Mutational analysis of a minibinder against serine acetyltransferase

The target is serine acetyltransferase from Rhodobacterales, possibly a single domain of it.

Target sequence: MFLLHGQDRHLIAALHRFQNTAGHRGLRARIAGARGKLAHAFWTILSGSDIAREAKIARSVRFPHLNGVVIHREAVVEEDCLIMQQVTLGQTAKAGAPRVCRGAYIGAGAKVLGPVTIGHGARIGANAVVLTDVPEGATAVGVPARIVERDRADPERGGRSNTATAPDSSSS

Starting binder sequence: PDEKKEELAEEAVEMAEQFFERLVELYRQAQADGGDSPDSERRGRFVLAALRALFRFLDFLEKQFDD

Computed backbone of the complex, before any changes:
Amino acid sequence: MFLLHGQDRHLIAALHRFQNTAGHRGLRARIAGARGKLAHAFWTILSGSDIAREAKIARSVRFPHLNGVVIHREAVVEEDCLIMQQVTLGQTAKAGAPRVCRGAYIGAGAKVLGPVTIGHGARIGANAVVLTDVPEGATAVGVPARIVERDRADPERGGRSNTATAPDSSSS
Amino acid sequence: PDEKKEELAEEAVEMAEQFFERLVELYRQAQADGGDSPDSERRGRFVLAALRALFRFLDFLEKQFDD
Repeated sequence: MFLLHGQDRHLIAALHRFQNTAGHRGLRARIAGARGKLAHAFWTILSGSDIAREAKIARSVRFPHLNGVVIHREAVVEEDCLIMQQVTLGQTAKAGAPRVCRGAYIGAGAKVLGPVTIGHGARIGANAVVLTDVPEGATAVGVPARIVERDRADPERGGRSNTATAPDSSSS
Repeated sequence: PDEKKEELAEEAVEMAEQFFERLVELYRQAQADGGDSPDSERRGRFVLAALRALFRFLDFLEKQFDD
């Protein structure tokens, strides 16, 4: 039970426990920091992940399957993101790591590399290789990833407007 | 003396780190020998119990310095 349930919540809690002691002094902070550091090491080993202890990951982020997840120490993952297995948030030769904005979904096996921003609510397809920013609400797929416009959104620019004119059947 | 108390606490933290590393190594060896065997499960439960005790010990130490 302890090993099989909520591994992502345990790992994230360990990160925060360690990071919360930064700048505090005294033996209590040292002991708490050690506990966070050891718990983080334990959960990364057991889960088969490589998530840097310095990465800034919001408490509400979920990793349904931690195996093969790699997150660089400079990466930032904001609230309510869903990160699937085998995802890399890493660097290229350039400095900097990804920022994954609130509510984004990163599909299994995707590689997001370099100082790019994954916009609020964006979706990254499985096994995509993302090397450029992805706009808010957009979907990016493929190797190298290309951006697919948001479906049925009503942007100021979107080309055709189809609203209200009797949509036929779309059964797929 | 208070200096000795701090030195002992620092040593306890270092020993906890070393003990943790030993426990993780034992766990990895159990997994490499055959992950789903009854012996592997039993060794895994032992490592879990030892880790719970270690973290309870660290919680105890931390509370000694709350005040």

All structures and changes in binding are computational predictions, unconfirmed by measurement.

The predicted verdict on Leu51→Glu + Glu62→Pro in the binder is that binding worsens. In the starting design, which serves as the baseline, both lie in the second helix: Leu51 rests on target Phe42, while Glu62 forms salt bridges with target Arg17 and Arg28 and touches Ile31 and Ala32. The variant cannot be placed reliably. A charge beside an aromatic ring and a helix-disrupting proline in place of an ion-pairing residue are both plausible causes.

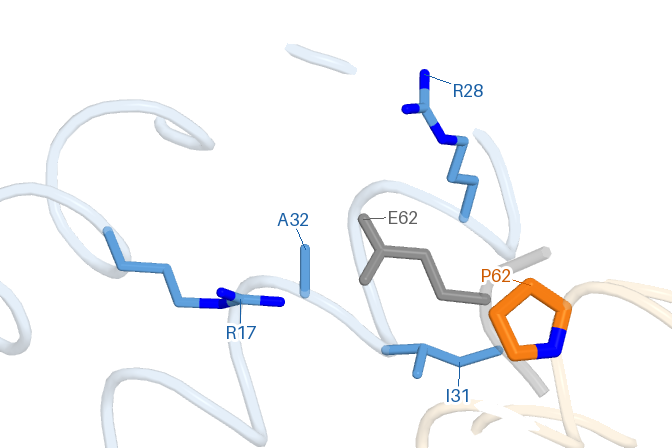
Glu62→Pro, overlaid on the baseline pose near target Arg17, Arg28, Ile31 and Ala32, with the old side chain gray, the new one orange and target residues blue. These views use one predicted model apiece and draw its polar contacts as dashes; the text goes by what most predictions agree on, which may be fewer bonds.

On a first reading, Leu48→Gln seems neutral for predicted binding. This second-helix position trades contact with target Phe2 for neighbouring Leu3, which suggests that it can accommodate a polar side chain. The baseline is retained.

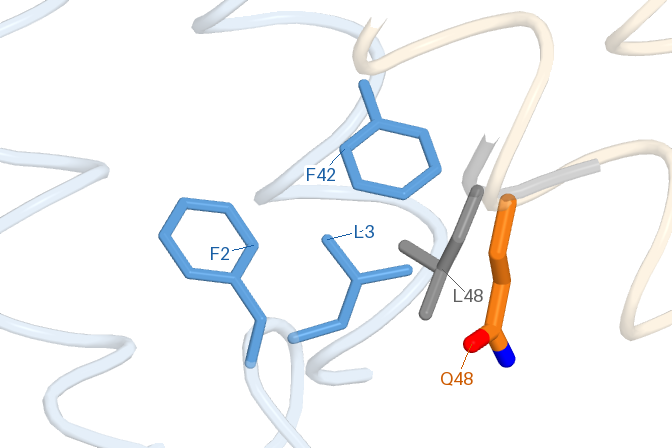
Leu48→Gln with target Phe2, Leu3 and Phe42.

After Leu61→Lys + Phe65→Tyr, the predicted affinity is lower. Near the end of the binder's second helix, both original residues lie against target Ile31, and Phe65 also meets target Leu27. No dependable pose emerges, but an added charge and hydroxyl probably suit this aliphatic patch poorly.

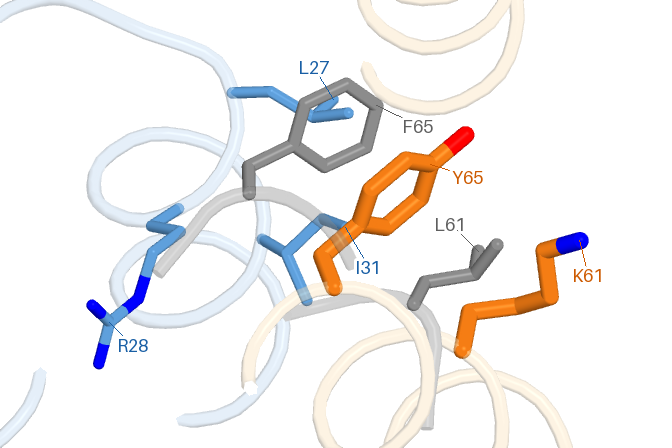
Leu61→Lys + Phe65→Tyr with target Leu27, Arg28 and Ile31.

Against the target, the Leu61→Gly + Phe65→Gln form is predicted to perform worse than the baseline, and its placement is again uncertain. Glycine removes a side chain and favors helices less, while glutamine replaces a ring with an amide. Together, the two variants suggest that target Leu27 and Ile31 prefer nonpolar cover.

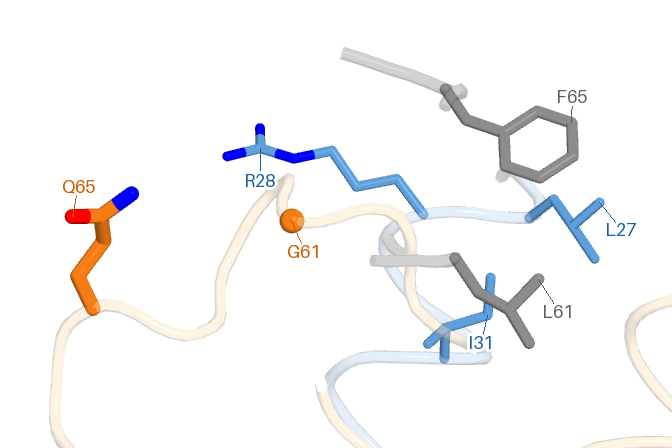
Leu61→Gly + Phe65→Gln, overlaid on the baseline pose near target Leu27, Arg28 and Ile31.

The expected effect of Ala16→Lys is that binding gets weaker. Ala16, in the binder's first helix, only grazes target Leu38, and the variant has no trustworthy pose, so contacts do not explain the loss. A long, charged side chain may disturb the binder's own packing.

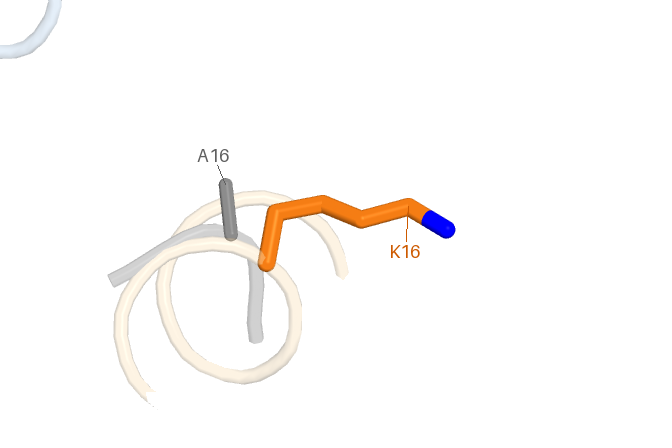
Ala16→Lys, overlaid on the baseline pose, with no target residue close enough to draw.

When Ala16→Tyr + Leu48→Asn is evaluated, the modelled result is a looser binder than the baseline. The original residues brush target Leu38 and contact target Phe2, respectively; their replacements cannot be located with confidence. Since binder position 48 tolerates glutamine, bulk at position 16 is the likelier cause, although asparagine is not tested alone.

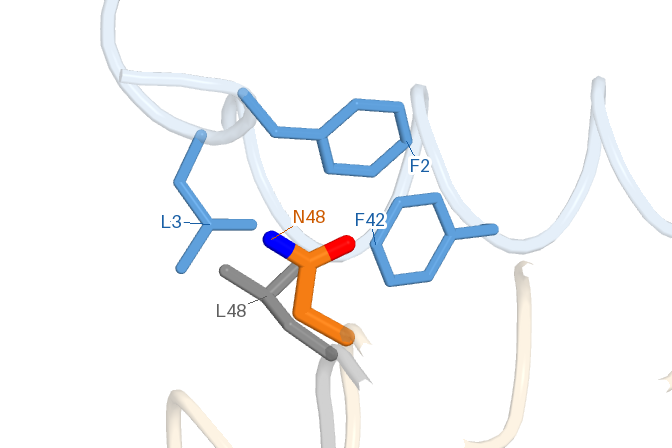
Leu48→Asn, overlaid on the baseline pose near target Phe2, Leu3 and Phe42.

The computed verdict on Glu17→Ile + Leu58→Arg is that binding worsens. Binder Glu17 pairs with target Lys37 and touches Leu38, while binder Leu58 lies against target Ile31 and Arg35. The new arrangement is unresolved, but losing an acid and adding a base could each be costly on this positively charged helix.

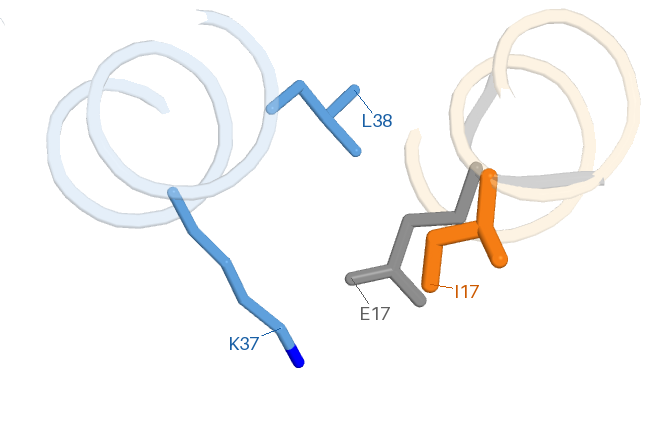
Glu17→Ile, overlaid on the baseline pose near target Lys37 and Leu38.

At first sight, Leu48→Ile seems to leave predicted binding unchanged. The branched side chain gives up target Phe2 for glancing contacts with Phe42 and Leu46, and binder Asp66 stops packing against target Arg28. Position 48 again appears permissive, and the starting design remains the baseline.

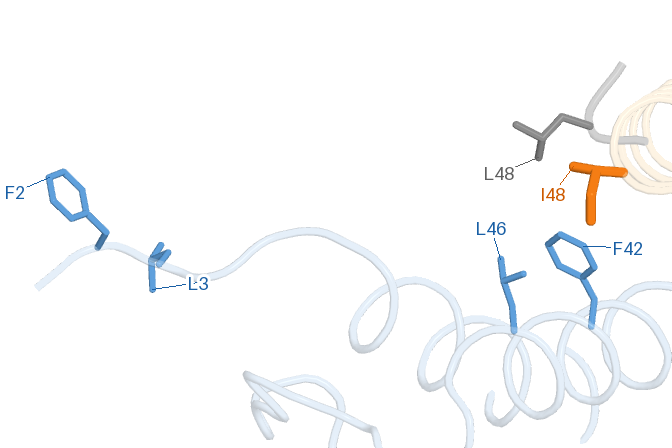
Leu48→Ile with target Phe2, Leu3, Phe42 and Leu46.

After Glu10→Tyr + Ser37→Thr, the predicted affinity is higher. In the first helix, Tyr10 forfeits the glutamate's salt bridge with target Arg30 but still lies along that residue, and adds packing and a backbone hydrogen bond with target Leu27. Binder Glu14 takes over the pairing with Arg30, while other contacts shift, including loss of the bridge from binder Glu62 to target Arg17. Binder loop residue 37 has no persistent target contact in either form, so tyrosine is the more plausible contributor, though it is not isolated. Both mutations enter the baseline.

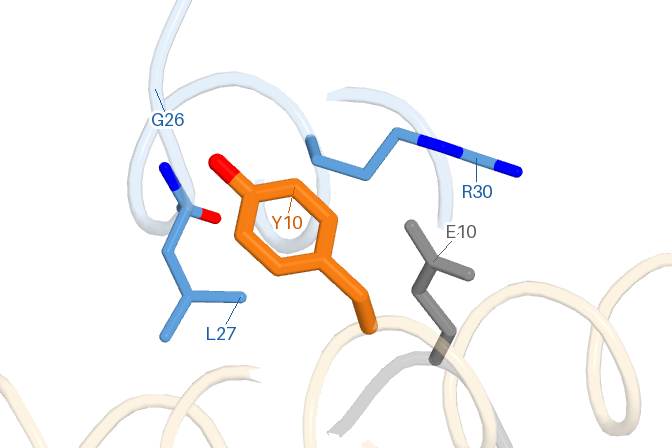
Glu10→Tyr with target Gly26, Leu27 and Arg30.

Against the target, the Phe20→Gln + Leu58→Gln form is predicted to perform far worse than the new baseline. There, binder Phe20 covers target Lys37 and Leu38, and binder Leu58 sits against target Ala34 and Arg35. The variant finds no convincing pose, probably because amides replace hydrophobic surface at the centre of the interface.

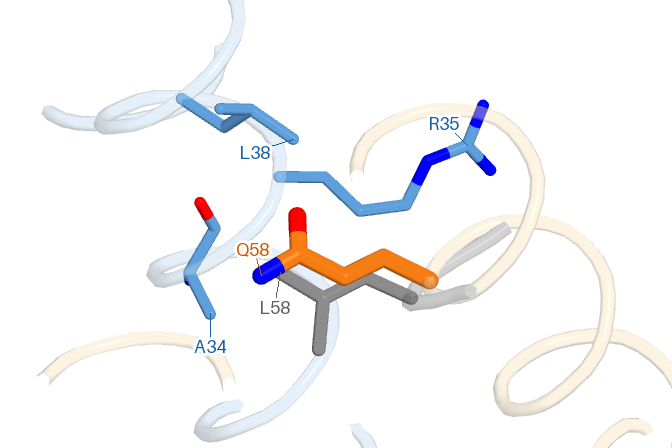
Leu58→Gln with target Ala34, Arg35 and Leu38.

The expected effect of Leu51→Gln + Leu61→Phe is weaker binding. In the baseline, Leu51 contacts target Leu38 and Leu61 just reaches target Ile31. With the variant's pose uncertain, either polarity at 51 or bulk at 61 could be responsible; the former would agree with the earlier variant carrying Glu51.

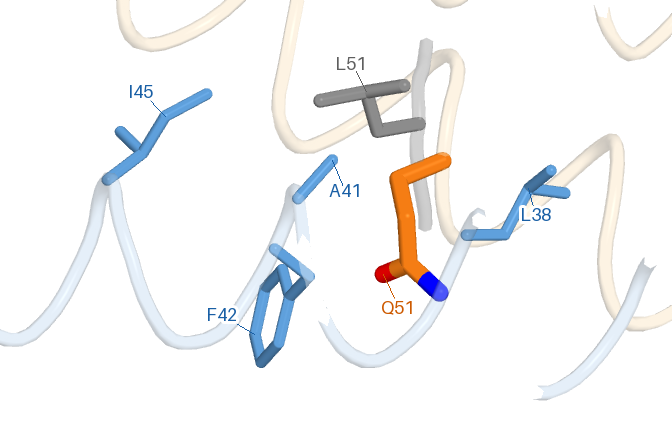
Leu51→Gln with target Leu38, Ala41, Phe42 and Ile45.

When Tyr10→Val + Leu54→Phe is evaluated, the binder is modelled to be about as tight as the baseline. Val10 loses the hydrogen bond but keeps contact with target Leu27 and Arg30, and Phe54, like leucine, meets target Leu38. Elsewhere, binder Glu21 gains a salt bridge with target Lys37, and binder Val24 reaches target Ala41 and Ile45. The hydrogen bond may be dispensable, or these gains may offset its loss. Neither mutation is kept.

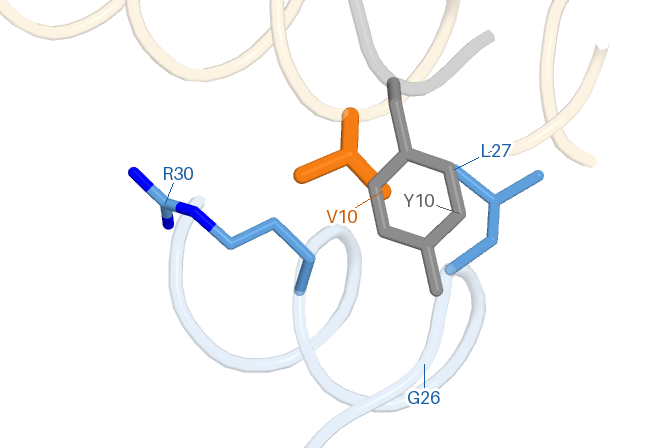
Tyr10→Val with target Gly26, Leu27 and Arg30.

The predicted verdict on Leu54→Asn is that binding holds steady. Asparagine still touches target Leu38, so this second-helix position apparently does not require a large hydrophobic residue. The baseline keeps leucine.

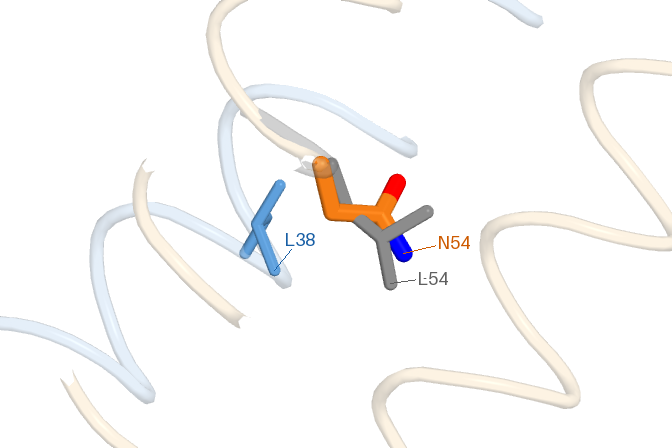
Leu54→Asn with target Leu38.

On a first reading, Asp59→Gln seems to help predicted binding. In the second helix, a salt bridge with target Arg35 gives way to packing against the same residue. The longer, neutral side chain may fit along the arginine better and cost less to remove from water. Gln59 joins the baseline.

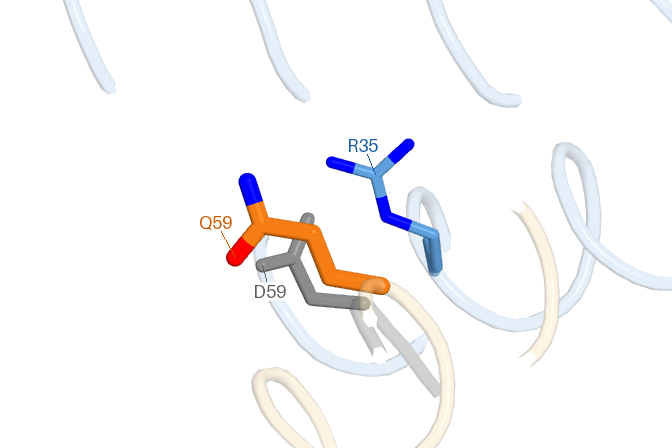
Asp59→Gln with target Arg35.

After Arg52→Met + Phe55→Ile, the predicted affinity is much higher. Binder Arg52 only skims target Leu3 and Phe42, whereas methionine settles against Phe42. Ile55 preserves the phenylalanine's contacts with target Leu38 and Ala39 and exchanges Arg35 for Phe42. Binder Phe20 and Glu62 gain contacts with target Ala41 and Arg35, respectively, although binder Glu17 loses its bridge to target Lys37. Better nonpolar enclosure of Phe42 probably explains the gain, which cannot be assigned to either mutation alone. Both are carried forward.

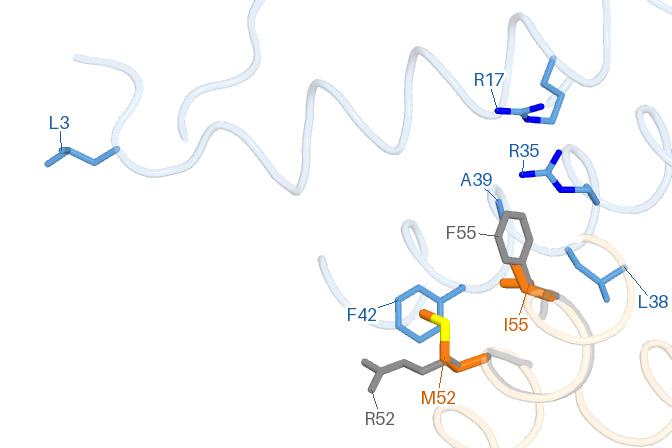
Arg52→Met + Phe55→Ile with target Leu3, Arg17, Arg35, Leu38, Ala39 and Phe42.

Against the target, the Leu58→Gln form is predicted to perform far worse than this baseline. Leucine fits against target Ala34 and Arg35, whereas the glutamine variant has no reliable pose, suggesting that the site cannot satisfy a polar group. This mutation could therefore account for the earlier large loss with Phe20→Gln + Leu58→Gln, leaving the importance of binder Phe20 unresolved.

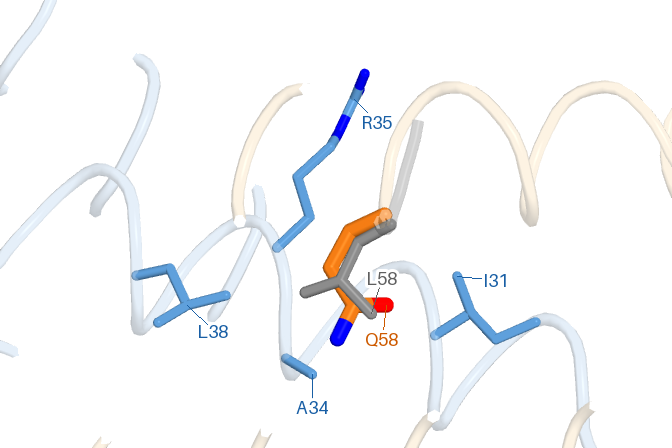
Leu58→Gln with target Ile31, Ala34, Arg35 and Leu38.

The best design overall carries Glu10→Tyr + Ser37→Thr + Arg52→Met + Phe55→Ile + Asp59→Gln. It is predicted to bind far better than the starting design, with a confidently modelled interface.

Final binder sequence: PDEKKEELAYEAVEMAEQFFERLVELYRQAQADGGDTPDSERRGRFVLAALMALIRFLQFLEKQFDD

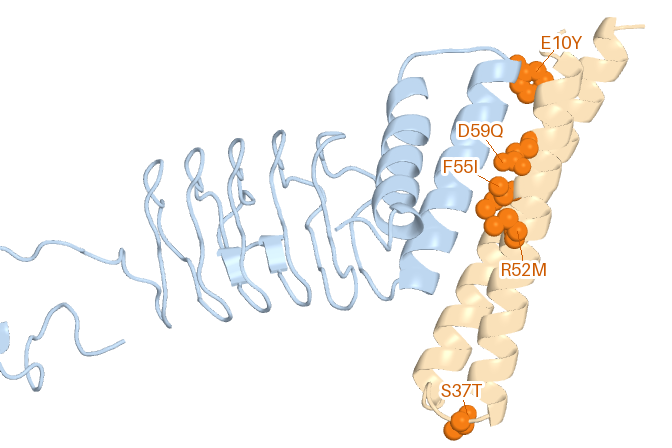
The final complex, with the target pale blue, the binder pale orange and side chains that differ from the start as orange spheres.

The predictions favor a binder that lays nonpolar side chains along the target helix from Leu27 to Leu46. Leucine at binder position 58 has the clearest individual support. Binder Met52 and Ile55 are favored as a pair, joining Leu51 around target Phe42, while binder Phe20 covers target Lys37, Leu38 and Ala41. At the other end, binder Leu61 covers target Ile31, and binder Phe65 and an uncharged residue at position 10, such as tyrosine, meet target Leu27. Acids at binder positions 14, 17, 21, 62 and 66 pair with target Arg30, Lys37, Arg35 and Arg28, yet neutral glutamine is preferred to aspartate at 59. Binder positions 48 and 54 allow some variety. The predictions argue against polar or charged residues at 58 and large residues at 16 and, on the weaker evidence of paired mutations, against added polarity at 51, 61 or 65 and glycine or proline within the second helix.